Biochemist: The target is an ADF-H domain-containing protein from Mesangiospermae.

Target sequence: MANSASGLAVNDECKFKFQELKTRRGFRFIVFKIDDKAMEIKVERLGQTAEGYEDFAATLPADECRYAVYDLDFVTDENCQKSKIFFFSLVHG

Starting nanobody, numbered sequentially: QVQLQESGGGLVQPGGSLRLSCAASGTMADIIRIGWYRQAPGKERELVASILLDGKAYYAESVEGRFTISRDNVKNTLYLQMNSLKPEDTAMYYCRDDFLDSWGQGTQVTVSS

Here is the predicted structure of the unmutated complex.
Amino acid sequence: MANSASGLAVNDECKFKFQELKTRRGFRFIVFKIDDKAMEIKVERLGQTAEGYEDFAATLPADECRYAVYDLDFVTDENCQKSKIFFFSLVHG
Amino acid sequence: QVQLQESGGGLVQPGGSLRLSCAASGTMADIIRIGWYRQAPGKERELVASILLDGKAYYAESVEGRFTISRDNVKNTLYLQMNSLKPEDTAMYYCRDDFLDSWGQGTQVTVSS
Repeated sequence: MANSASGLAVNDECKFKFQELKTRRGFRFIVFKIDDKAMEIKVERLGQTAEGYEDFAATLPADECRYAVYDLDFVTDENCQKSKIFFFSLVHG
Repeated sequence: QVQLQESGGGLVQPGGSLRLSCAASGTMADIIRIGWYRQAPGKERELVASILLDGKAYYAESVEGRFTISRDNVKNTLYLQMNSLKPEDTAMYYCRDDFLDSWGQGTQVTVSS
């Protein structure tokens, strides 16, 4: 429906891929966008686990908003491997 | 997982106002999209309003201009300010994390003269 701001849907792929990232850490990041024509949030990009922040940043448009989740791997001062998931709303200007 | 608890429902006369709250047990800033849904007796749950991580809000046509959704990521709370209430707004109201498909228990709103 062209006039429905009330009906912004979440595409099922968003839910599946987000759950997969959270439970299996199978992606480095996920980029989401709003598709204004379909009035839904969709997956735009899936980051492979070998990718990093530079790959993530390179996919962002200069003048459009995106939402993202990023799985950051790091090693603590005690040499323990850790992972933390970060959430973004992004405007690249 | 985030647990959600609604509050603020009650009985109100037509034209009245209520403010609903939804407390999240986890970190609200980790919720990309959260919204309010309602279910009247004998009807399916319907979206009332949703809000994204950056504060962009969307409303059902039946409530636009009367209801305002907001999120406070510091207090981990979602709000729904409901003004100019009508009998057709009577329903059980739920908050929901749309990406995790997590629901609260609901709070009843009854608009009756």

Every structure and binding outcome discussed here is computed rather than measured.

Do the binder replacements D30Q and Y58E strengthen its hold on the target?

Structural biologist: No, predicted binding gets weaker, so the starting design remains our template. Binder D30 in CDR1 rests against target F87, and Y58 in CDR2 against target L8 and M39. Glutamate may suit those greasy neighbours poorly, but the mutant cannot be placed reliably.

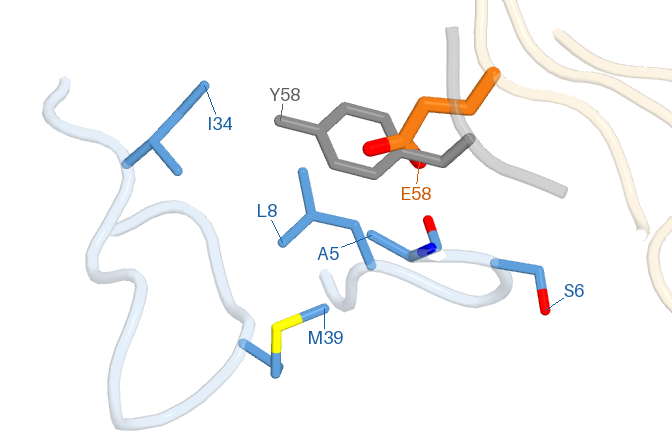
Binder Y58E near target L8 and M39, with the old side chain gray, the new orange and target residues blue. Throughout, dashed lines are the polar contacts of just the one model drawn; the text goes by what most predictions agree on, which may be fewer bonds.

Biochemist: True or false: F99I would outperform the template.

Structural biologist: True, as modelled, and it becomes the template. In CDR3, phenylalanine touches target V10, C14, F18 and F32; isoleucine touches C14, F32 and I41. The binder shifts, and its R33 gains hydrogen bonds to the target backbone at A9 and M39. The smaller side chain may allow better seating.

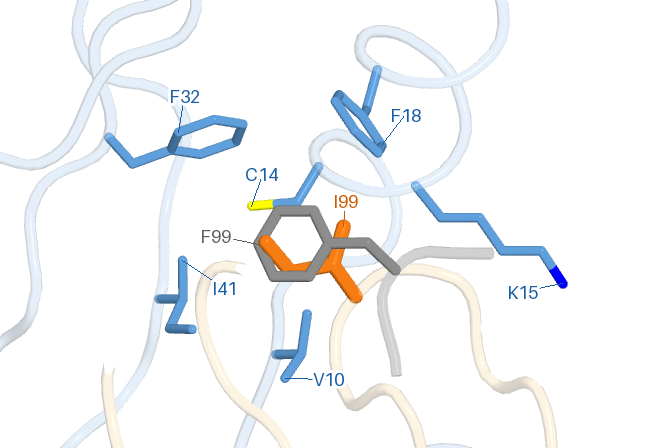
Binder F99I near target C14, F18, F32 and I41.

Biochemist: Tell me whether D30I, S50G, Y58I and L100D together affect binding.

Structural biologist: They seem to: predicted binding weakens greatly. In the template, D30, Y58 and L100 meet target F87, L8 and F18 respectively, while S50 grazes L8. With no dependable mutant structure, no single replacement can be blamed.

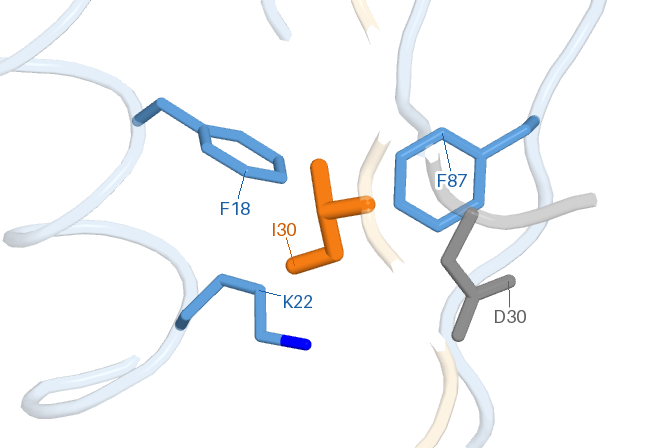
Binder D30I, overlaid on the template's pose, with target F18, K22 and F87.

Biochemist: Is L53I with L100E predicted to strengthen or weaken binding?

Structural biologist: To weaken it. Binder E100 keeps the contact with target F18 and adds a salt bridge to K22. However, binder residue 53 loses target S89, keeping only Y67, and binder I99 leaves target C14. Those losses may outweigh the new charge pair.

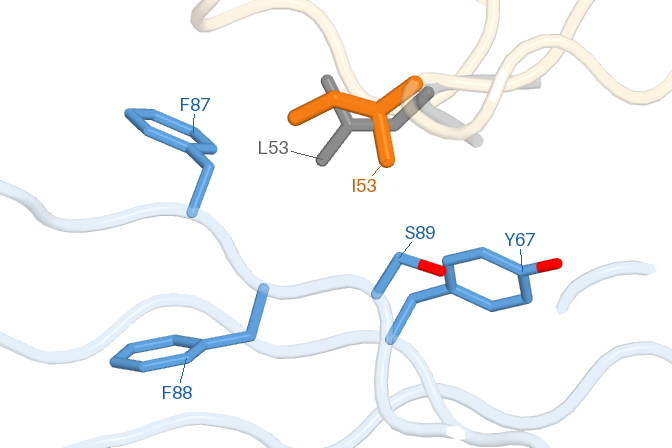
Binder L53I near target Y67 and S89.

Biochemist: Is binding better after D30N, I99M, L100G and D101E, or not?

Structural biologist: It's predicted to be much worse, with no trustworthy placement. Glycine removes the side chain lying against target F18 and may loosen CDR3, although the other replacements could matter too.

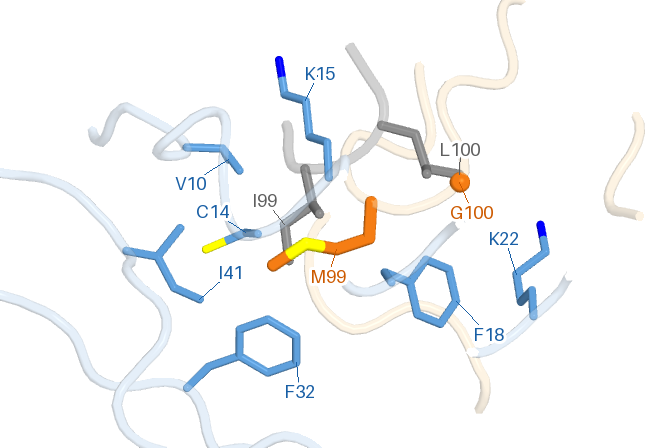
Binder I99M and L100G near target C14, F18 and F32.

Biochemist: Do R33L and L100E strengthen the binder's hold?

Structural biologist: Yes, predicted binding strengthens, and both enter the template. Binder L33 keeps target L8 but gives up arginine's contact with I41 and its hydrogen bonds. Binder E100 stays against target F18 and pairs with K22. The pose shifts, bringing binder L53 to target F88 and joining the backbones of binder E61 and target A5 by a hydrogen bond. Since L100E also appears in a weaker mutant, its salt bridge seems no guarantee of improvement.

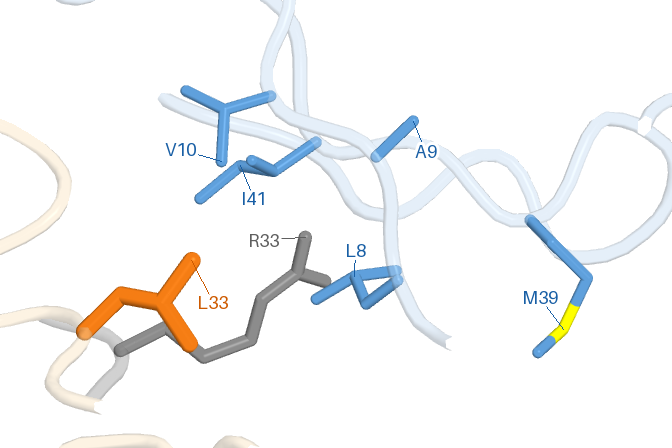
Binder R33L near target L8, A9 and M39.

Biochemist: True or false: Y58S with I99L would outperform the template.

Structural biologist: False, it's expected to underperform badly. Binder residue 99 adds target V10 and F32 to its F18 contact, but serine at 58 touches target G7 and L8 without reaching M39. The backbone bond to target A5 also disappears. Losing the tyrosine ring may cost more than leucine returns.

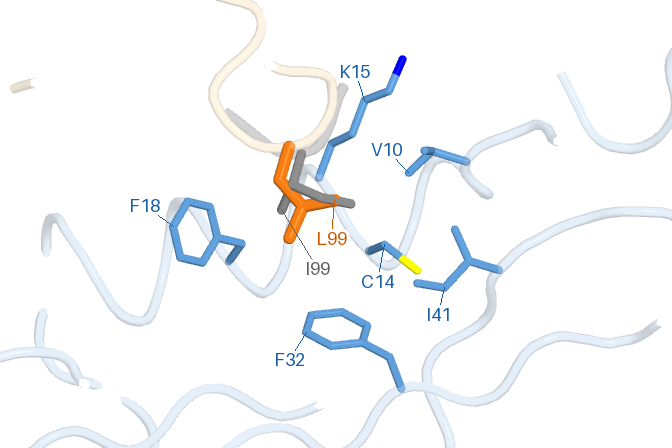
Binder I99L near target V10, F18 and F32.

Biochemist: Tell me whether I32F, L33P, D54L and Y58F affect binding.

Structural biologist: They seem to: computed binding falls sharply, and the pose is uncertain. Leucine cannot make binder D54's hydrogen bond to target Y67. Phenylalanine at binder position 32 may crowd target F32, Y67 and F87, and proline could distort CDR1.

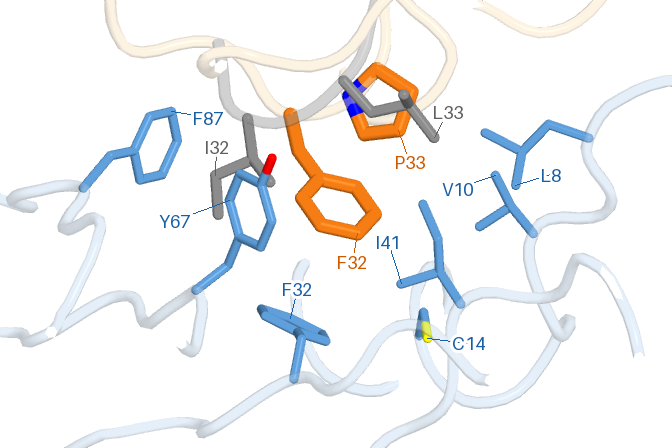
Binder I32F and L33P near target L8, F32, Y67 and F87.

Biochemist: Is Y58R with Y59F predicted to strengthen or weaken binding?

Structural biologist: To weaken it greatly. Binder R58 retains target L8 and M39 and forms a salt bridge with D36, while binder F59 gains a backbone hydrogen bond with target S6. Those contacts don't explain the drop. Losses elsewhere might, including binder L47 against target L8 and the bond to target A5.

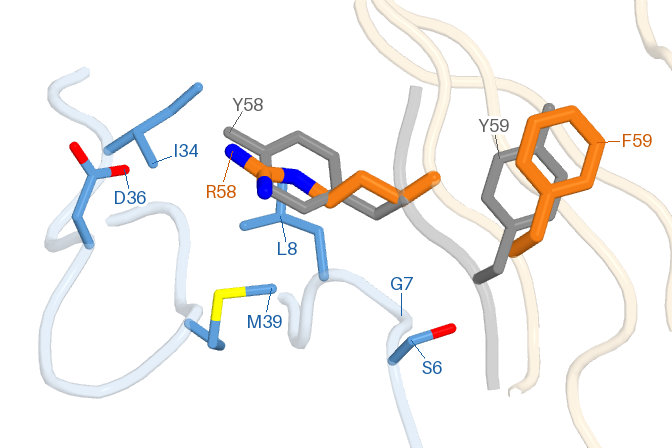
Binder Y58R and Y59F near target S6, L8, D36 and M39.

Biochemist: Is binding better after D54P and Y58W, or not?

Structural biologist: It's far worse in the prediction, with no convincing bound arrangement. Proline removes the carboxylate that bonds to target Y67, and tryptophan may fit differently from tyrosine against target L8 and M39.

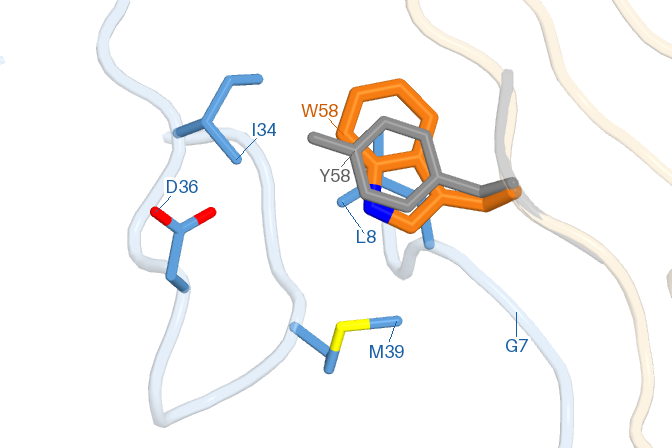
Binder Y58W, overlaid on the template's pose, near target L8 and M39.

Biochemist: Does I32Y strengthen the binder's hold?

Structural biologist: No, modelled binding gets much weaker. Binder I32 nestles among target F32, Y67 and F87. This lone replacement suggests that the aromatic cluster cannot accommodate a larger, hydroxyl-bearing ring, though the mutant's placement is too uncertain to show that.

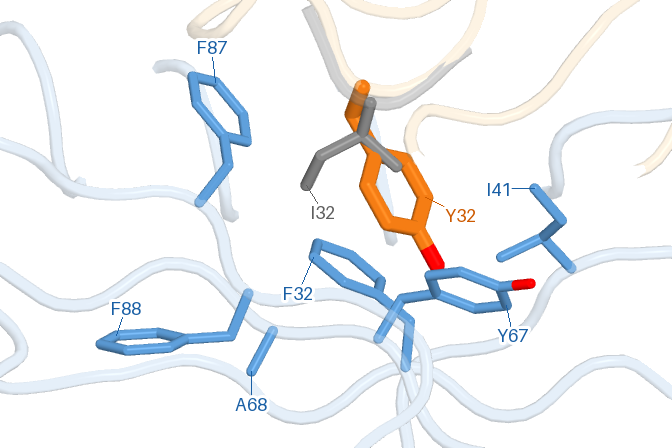
Binder I32Y near target F32, Y67 and F87.

Biochemist: True or false: L52F with D54E would outperform the template.

Structural biologist: False, it's predicted to fall far behind. Binder residue 52 adds target L8 and I41 to I34 and Y67, and binder E54 hydrogen-bonds to target S89 as well as Y67. Yet binder L53 leaves target F88, and the bond to target A5 breaks. The larger side chains may disturb the surrounding fit.

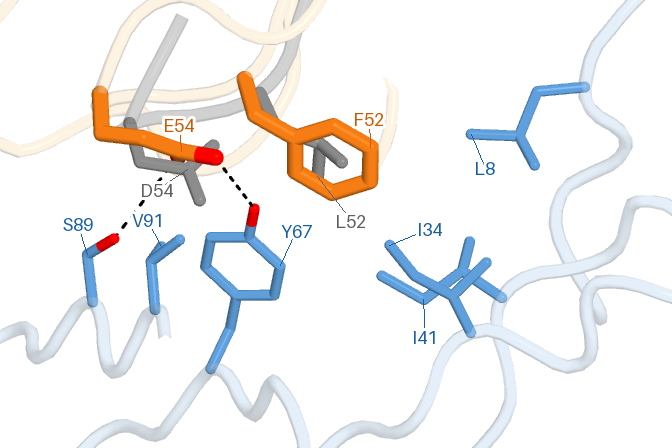
Binder L52F and D54E near target I34, Y67 and S89.

Biochemist: Tell me whether L53I, K56I, D98N and I99F affect binding.

Structural biologist: They seem to: predicted binding weakens. Binder F99 adds target C14 and F32, and N98 still touches target V10. But binder residue 53 trades target F87, F88 and S89 for Y67, and binder L52 loses target I34. Both mutants containing L53I fare worse, though neither isolates it.

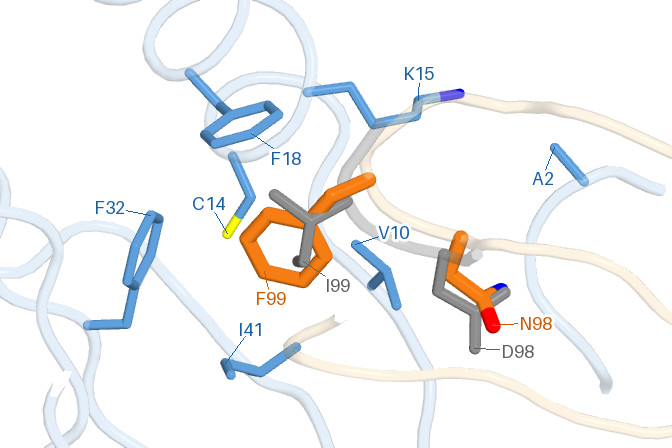
Binder I99F and D98N near target V10, C14, F18 and F32.

Biochemist: Are A29W, K56I, I99L and E100D predicted to strengthen or weaken binding?

Structural biologist: To strengthen it, and all four are carried forward. Binder L99 reaches target F32 as well as F18. Binder D100 loses target F18 but preserves the salt bridge to K22. Binder W29, like alanine, only grazes target F87, and residue 56 exchanges a faint contact with target D36 for one with Y67. Better packing at 99 is plausible, but the credit cannot be divided.

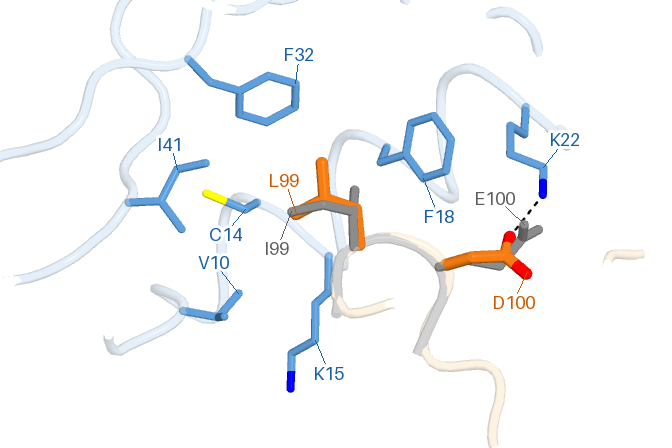
Binder I99L and E100D near target F18, K22 and F32.

Biochemist: Is binding better after D54W, or not?

Structural biologist: It's computed to be much worse. Aspartate hydrogen-bonds to target Y67 and S89. Tryptophan instead bonds to the target backbone at A68 and F88 and spreads across a patch including F32, I41 and F87. The binder adopts a different pose, suggesting that the ring fits only at the expense of the original arrangement.

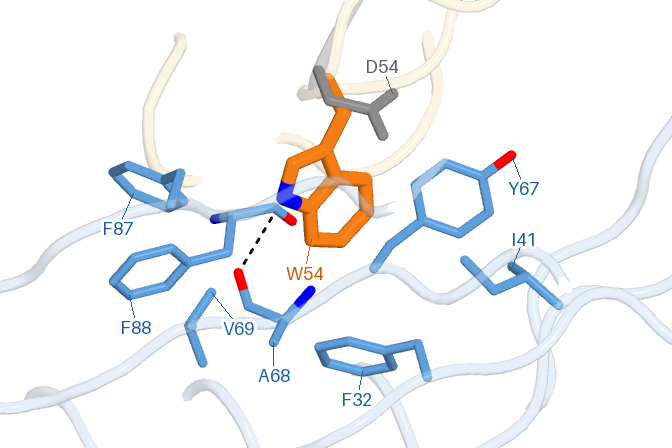
Binder D54W, with the old binder overlaid on the new pose, near target Y67, A68 and F88.

Biochemist: Do S50N, Y58I, Y59W and D100N strengthen the binder's hold?

Structural biologist: No, predicted binding gets far weaker, and no reliable pose emerges. The mutant lacks both the ring against target L8 and M39 and the negative charge facing target K22. Either loss could contribute, as could added bulk at binder positions 50 and 59.

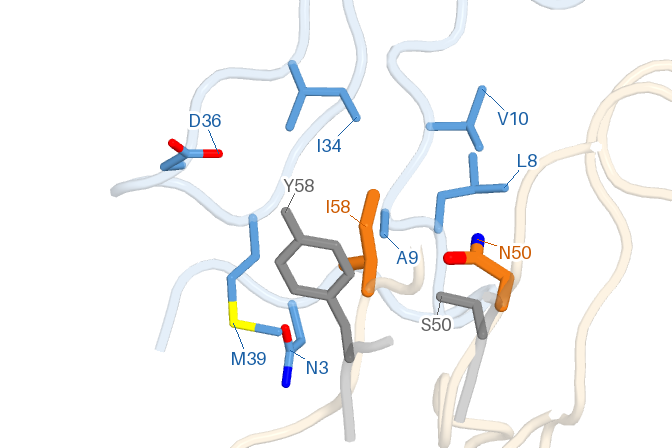
Binder Y58I and S50N near target L8 and M39.

Biochemist: Which design comes out best overall?

Structural biologist: The one carrying A29W, R33L, K56I, F99L and L100D relative to the start. It is predicted to bind far better than the starting nanobody, with a confidently modelled interface.

Its sequence: QVQLQESGGGLVQPGGSLRLSCAASGTMWDIILIGWYRQAPGKERELVASILLDGIAYYAESVEGRFTISRDNVKNTLYLQMNSLKPEDTAMYYCRDDLDDSWGQGTQVTVSS

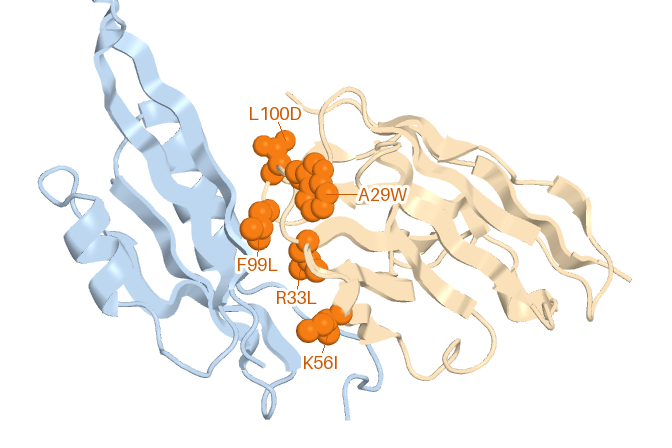
The final complex, with the target pale blue, the binder pale orange and side chains differing from the start as orange spheres.

Biochemist: What does this target want from a binder?

Structural biologist: The predictions favor medium-sized aliphatic side chains on its hydrophobic surface: binder I32 among target F32, Y67 and F87, L33 against target L8, and L52 against target I34 and Y67. Near target F18 and F32, they favor isoleucine or leucine at binder position 99. They also favor keeping binder L53, and Y58 against target L8 and M39, although neither is ever replaced alone.

For polar contacts, they favor binder D54 bonding to target Y67 and S89, an acid at 100 facing target K22, and a pose that preserves the backbone bond from binder E61 to target A5. They most clearly disfavor large aromatics at binder positions 32 and 54, and they caution against gaining local contacts at the cost of the wider fit.